# Designing a minibinder against a WapI family immunity protein

This site on a WapI family immunity protein from Methylophilaceae mixes leucine, tryptophan and methionine side chains with charged residues and polar backbone groups. A binder has to cover the nonpolar surface while leaving the polar groups either hydrated or paired.

Target sequence: MKLAGHAFECEIDLSHTDSEGWMDATVKVKTHRFHGAYTCTIQKSEWLLLIETLKNLDLSVGKKTELKWWNMEENIYFKFKLSALGSLEIEYKFSPENSRVGPVLSGSFSADQSYIRTWESSALQEVGNAL

Starting binder, 94 residues: SSRSRGRREVPGLSPEGERLLREFEEADEKVRGLGAVAIADILADLVYDRLDGSPADLDSPESIRAQLVVQQSDDPAAQRFLALFRQAPIFARR

A model of the two together, with the target as the first chain:
Amino acid sequence: MKLAGHAFECEIDLSHTDSEGWMDATVKVKTHRFHGAYTCTIQKSEWLLLIETLKNLDLSVGKKTELKWWNMEENIYFKFKLSALGSLEIEYKFSPENSRVGPVLSGSFSADQSYIRTWESSALQEVGNAL
Amino acid sequence: SSRSRGRREVPGLSPEGERLLREFEEADEKVRGLGAVAIADILADLVYDRLDGSPADLDSPESIRAQLVVQQSDDPAAQRFLALFRQAPIFARR
Repeated sequence: MKLAGHAFECEIDLSHTDSEGWMDATVKVKTHRFHGAYTCTIQKSEWLLLIETLKNLDLSVGKKTELKWWNMEENIYFKFKLSALGSLEIEYKFSPENSRVGPVLSGSFSADQSYIRTWESSALQEVGNAL
Repeated sequence: SSRSRGRREVPGLSPEGERLLREFEEADEKVRGLGAVAIADILADLVYDRLDGSPADLDSPESIRAQLVVQQSDDPAAQRFLALFRQAPIFARR
């Protein structure tokens, strides 16, 4: 999956799902000044929840809306802030180890309503590749 | 007695599985106290179906919509409830 916006790029590549619904995820993030790469685990239902979150965000175009998504291990966090006029600000937090002393990359980037469907399609395609 | 809930220990549940189930039940009670009773019913029923060995679809559209609602809460109890729900296949092992 590729999630991109102004001066921001995140790539999350999933392995095939194990018998209990767990996938290994490779995360690559690129901001204006910082880069990161790490691996974590994501449950299949959490990824389906990301897709549902993006669908609900798209359906909310025209209204001020905030939706957030995170995986159980809290390695990846997004808050999608949609304005009534269709602008988006996305807050993010990447925590490879989810630890008080481990590295964390956090910030925000801008996009608009037209990006939502590209993110949703990319996330859906990743499920098809991980099966 | 207080020791007897009318239920015997289920053979094959690991000590970790028993601990995680107790933590899930604690989080479930707190989420219901926040007023999300109908949402908690949907998700908790799936966990208990797993414990009974019944088929349970954690990925159903109804389950995913319920999880979406819980995930929007900032309350630590809701976050813990959802994290434990996602571990149901592991702690329900016999």

At the start, binder helix 3 lies against a target helix bearing S45, L49 and E52 and reaches the strand from L67 to W70. Binder helix 4 meets the target's E46, W70 and M72.

All structures and outcomes here are computed, and none is measured. Each round mutates the best design so far and is compared with it. Mutations are always in the binder and carry forward only where stated.

Round 1. I64N with Q79Y is predicted to weaken binding sharply. Beforehand, binder I64 rests on the target's S45, L48, L49 and E52, and binder Q79 on target W70. The variant cannot be placed with confidence. A polar asparagine against two leucines is a plausible cause, but the tyrosine may also contribute.

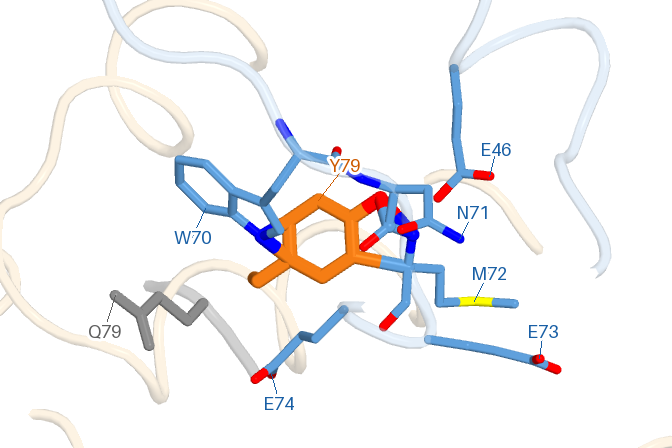
Q79Y near target W70, M72 and E74, with the old side chain gray, the new one orange and target residues blue. In every panel, a dashed line is a polar contact in that particular model; the discussion ignores those that don't recur across predictions.

Round 2. With R50L and L68F, computed binding goes up, and both are kept. Binder position 50, in helix 2, has no consistent target contact either way. In helix 3, F68 retains the leucine's contacts with target L49, E52 and N56 and adds T53 and L67, while binder A83 leaves target M72. The ring's broader coverage is the likelier explanation, though the mutations are not tested apart.

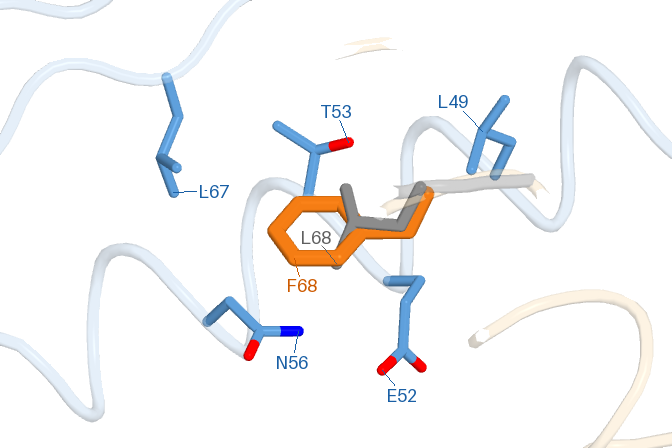
L68F among target L49, E52, T53, N56 and L67.

Round 3. Q71H plus R86K leaves computed binding about the same. Binder H71 keeps the glutamine's hydrogen bond to the target's W70 backbone but no longer touches L49 or W69. Binder K86, like the arginine, forms a salt bridge with target E46 and lies against M72, so lysine seems an adequate substitute here.

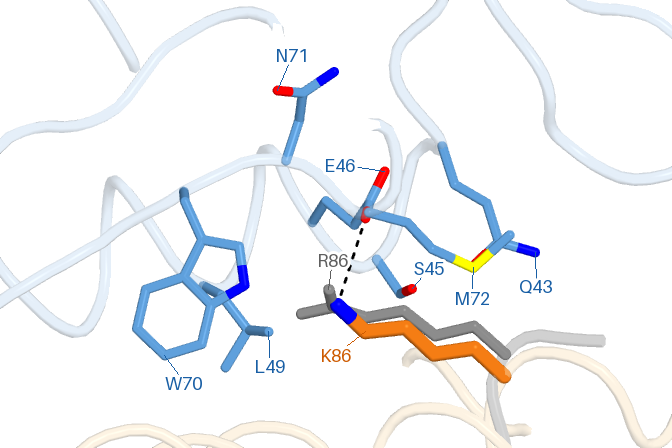
R86K beside target E46, W70 and M72.

Round 4. Q79W is predicted to be harmless, with no benefit. This helix 4 residue still touches target W70 and now reaches E74 too, but the extra surface apparently adds little.

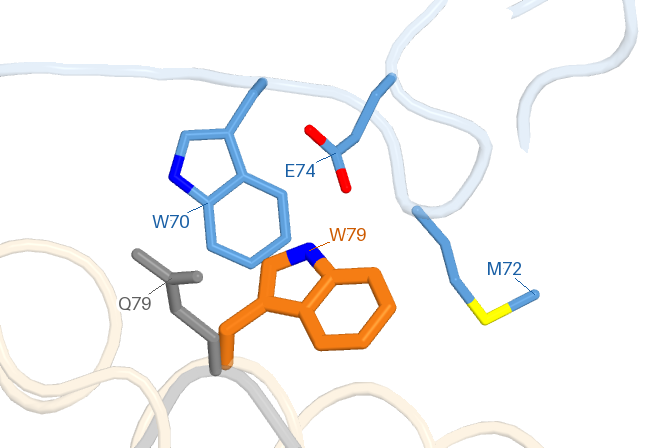
Q79W with target W70, M72 and E74.

Round 5. Q72L and R86E bring a large predicted loss, and no reliable bound arrangement emerges. Leucine cannot reproduce the side-chain hydrogen bond from binder Q72 to the target's K68 backbone. Glutamate puts a negative charge where binder R86 paired with the negative target E46. Either could explain the loss.

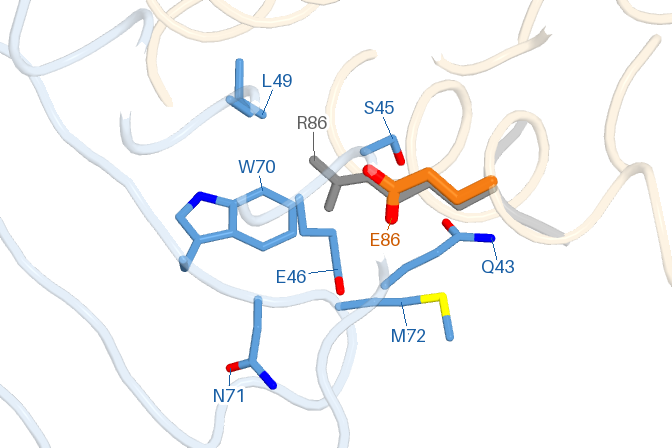
R86E, laid onto the earlier design's pose, near target E46 and M72.

Round 6. Q71M is predicted to strengthen binding and carries forward. The helix 3 methionine gives up the hydrogen bond to the target's W70 backbone, keeps contact with L49, W69 and W70, and adds K68. Binder F68 meanwhile loses touch with target L49. A flexible, nonpolar side chain probably suits this leucine and tryptophan surface better than glutamine or histidine does.

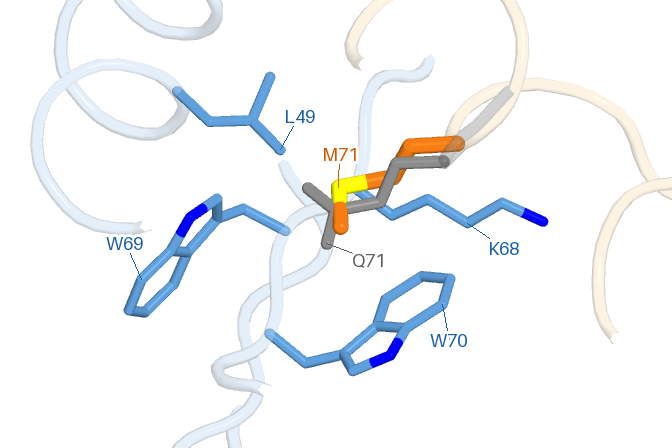
Q71M against target L49, K68, W69 and W70.

Round 7. Computed binding goes down with R86V. Valine touches target Q43, E46 and M72, but loses the arginine's salt bridge to E46 and its hydrogen bond to the W70 backbone. Binder I64 also parts from target L49. Packing alone seems a poor replacement for a long side chain with a polar tip.

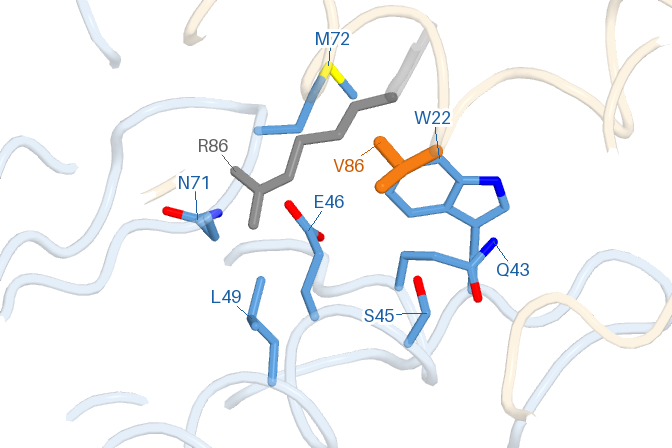
R86V near target Q43, E46 and M72.

Round 8. F68V is predicted to be very harmful. The phenylalanine spans target E52, T53, N56 and L67, whereas valine reaches only L49 and E52. Binder Q79 also comes away from target W70. Valine appears too small to bridge the target's helix and strand.

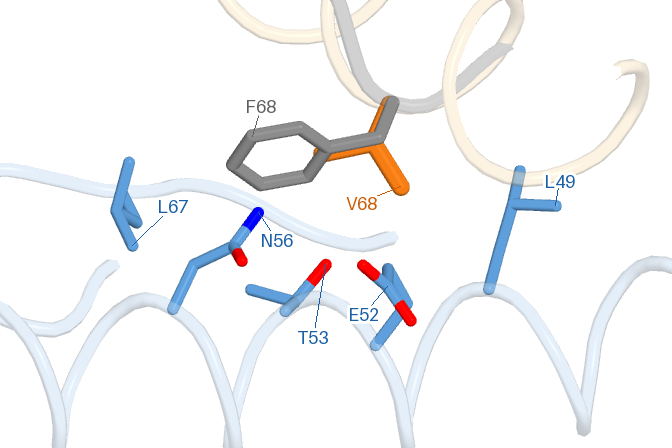
F68V among target L49, E52, T53, N56 and L67.

Round 9. D59T together with P89V gives a predicted gain, and both are kept. In a binder loop, T59 sits against target K44, S45 and L48, without the aspartate's salt bridge to K44 or hydrogen bond to the S45 backbone. In helix 4, V89 meets target M72, where proline had no lasting contact.

Elsewhere, binder L82 replaces Q79 on target W70, and binder R93 reaches target W22. Binder R86 stops resting on target E46 and gains a hydrogen bond to the N71 backbone. Removing a proline may let helix 4 settle differently, but this round cannot apportion the credit.

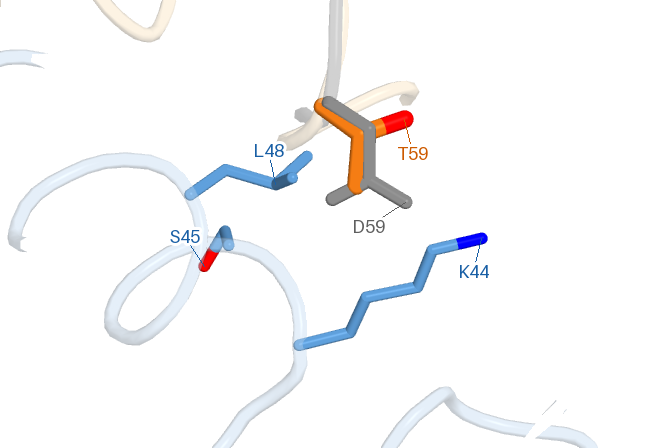
D59T beside target K44, S45 and L48.

Round 10. V89I makes no appreciable difference to computed binding. Isoleucine keeps target M72 and adds W22, but binder I90 loses its own contact with that tryptophan. Binder R86 exchanges its bond to target N71 for a salt bridge with E46. These trades may cancel.

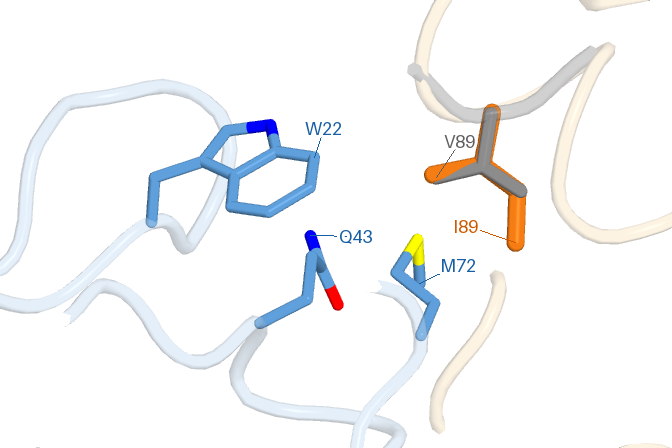
V89I with target W22, Q43 and M72.

Round 11. With Q72W and A92M, computed binding falls steeply, and the binder's placement becomes uncertain. Binder Q72 had fitted against target L67 and K68 and bonded to the K68 backbone, while binder A92 only grazed target E20. A bulky tryptophan may disrupt the strand contact, although the methionine cannot be excluded.

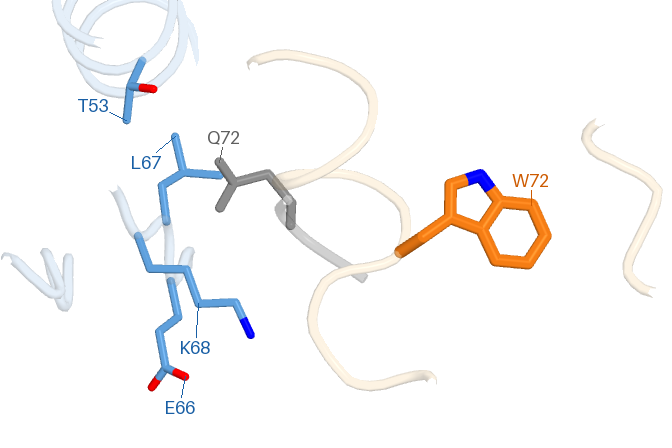
Q72W, superimposed on the earlier design's pose, near target T53, E66, L67 and K68.

Round 12. R86A plus I90V is predicted to weaken binding greatly, leaving no dependable model of the complex. Alanine lacks the reach and donors that let binder R86 bond to the backbone of target W70 and N71. Valine shortens the side chain resting on target W22. Round 7 points toward the lost arginine, but both may matter.

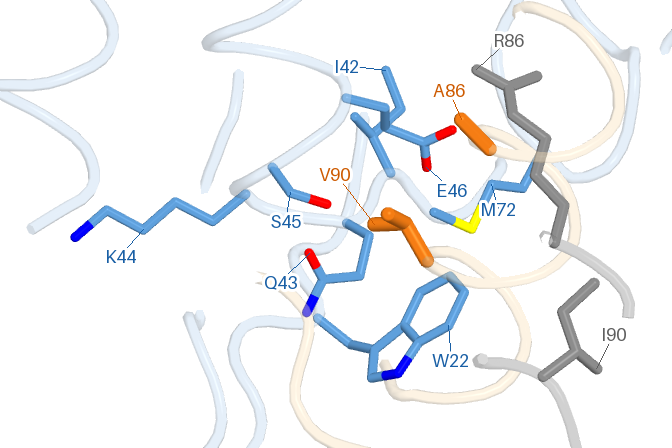
R86A and I90V, laid onto the earlier design's pose, near target W22, E46 and M72.

Round 13. T59D with V89I is predicted to be neutral. Binder D59 regains its salt bridge to target K44 but lacks the threonine's contact with S45, and binder I89 stays on target M72. Binder R86 again trades target N71 for E46. The restored charge pairs bring no evident advantage.

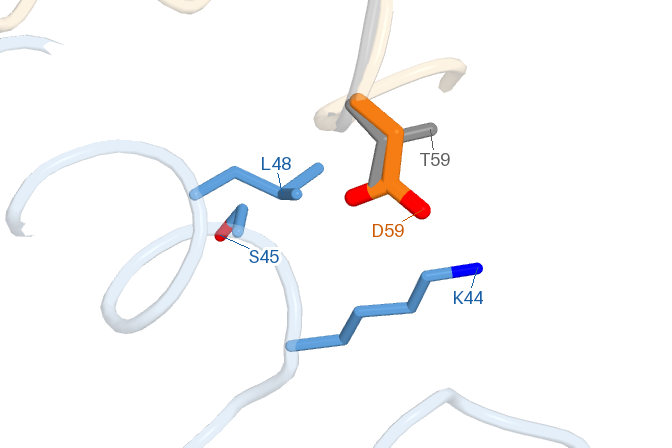
T59D next to target K44, S45 and L48.

Round 14. Computed binding holds steady with R94K. The binder's terminal residue hydrogen-bonds to target E20 through its own backbone, which probably explains the tolerance. Lysine preserves that bond and adds some packing against the same glutamate.

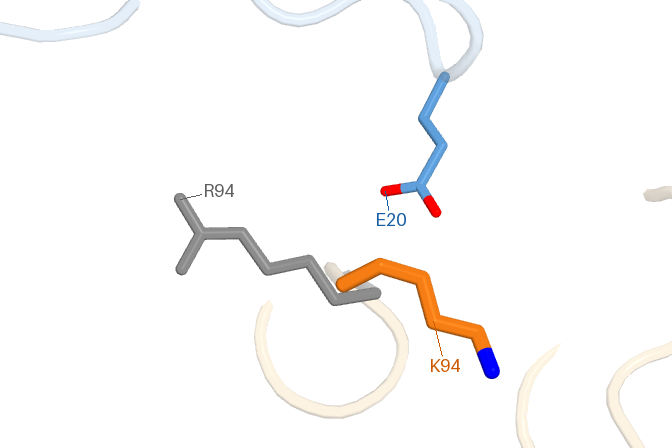
R94K beside target E20.

Round 15. R19Q and T59D produce neither a predicted gain nor a loss. Binder position 19, in helix 1, makes no regular target contact in either form. Binder D59 recovers both the salt bridge to target K44 and the hydrogen bond to the S45 backbone. Since aspartate and threonine appear interchangeable, P89V is the more probable source of the gain in round 9.

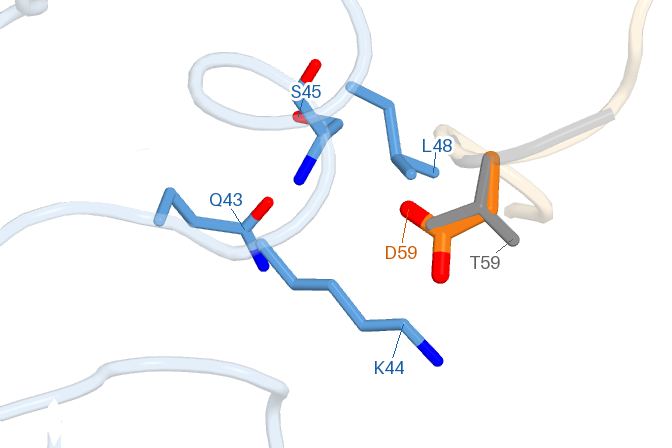
T59D with target Q43, K44, S45 and L48.

Round 16. Q72V combined with I90K is predicted to be severely harmful, and the variant has no trustworthy bound position. Valine removes the amide that bonds to the target's K68 backbone, and lysine brings a charge to the nonpolar contact with target W22. Their separate effects are unknown.

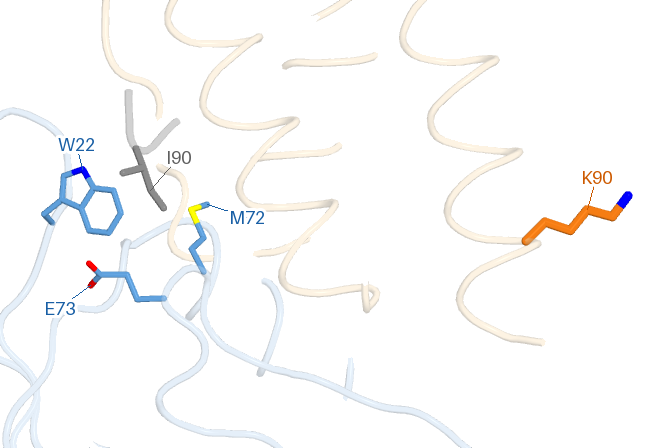
I90K, superimposed on the earlier design's pose, near target W22, M72 and E73.

Round 17. R93H leaves computed binding essentially unchanged. In the binder's tail, histidine keeps the arginine's contact with target W22 and also touches E20, suggesting that either flat group can lie against the tryptophan.

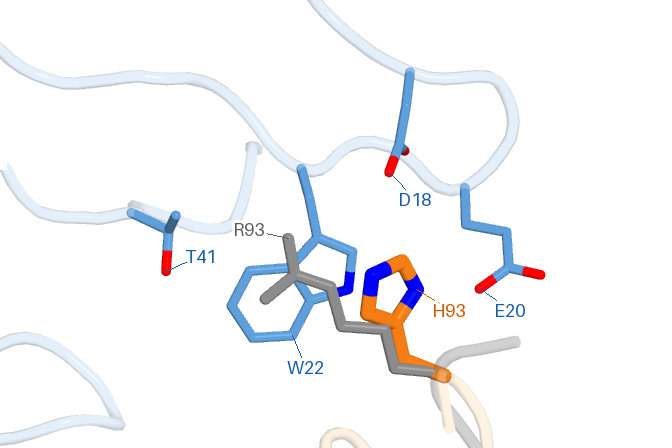
R93H near target D18, E20, W22 and T41.

The best design overall comes from round 9 and carries R50L, D59T, L68F, Q71M and P89V. Its computed binding is far above that of the start, and its interface is modelled with confidence.

Final sequence: SSRSRGRREVPGLSPEGERLLREFEEADEKVRGLGAVAIADILADLVYDLLDGSPADLTSPESIRAQFVVMQSDDPAAQRFLALFRQAVIFARR

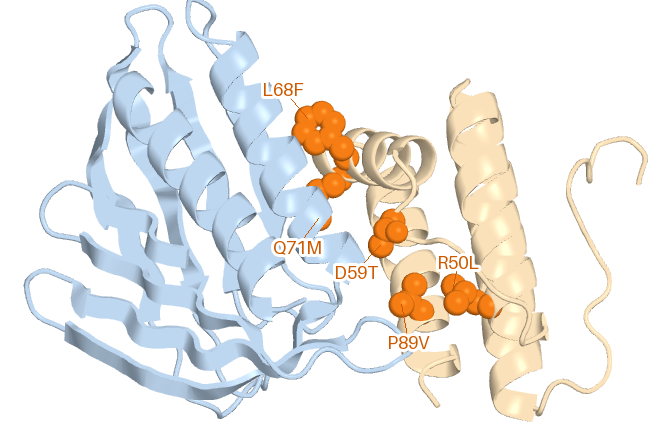
The final complex, with the target pale blue, the binder pale orange and side chains that differ from the start as orange spheres.

The predictions favor a nonpolar face on binder helix 3: I64 against the target helix, a large ring at 68 spanning to target L67, and methionine at 71 beside target L49, W69 and W70. They also favor retaining binder Q72 for its bond to the target's K68 backbone, though every replacement there comes with a second mutation. In helix 4, they favor a long, positive hydrogen-bond donor at 86, valine or isoleucine at 89 against target M72, and probably isoleucine at 90 against target W22.

Binder positions 59, 79, 93 and 94 tolerate the alternatives tried, and additional salt bridges do not by themselves raise computed binding. The clearest things to avoid are short side chains such as valine at binder positions 68 and 86. Paired mutations also argue, less firmly, against a polar residue at 64, a nonpolar one at 72, an acid at 86 and a charge at 90.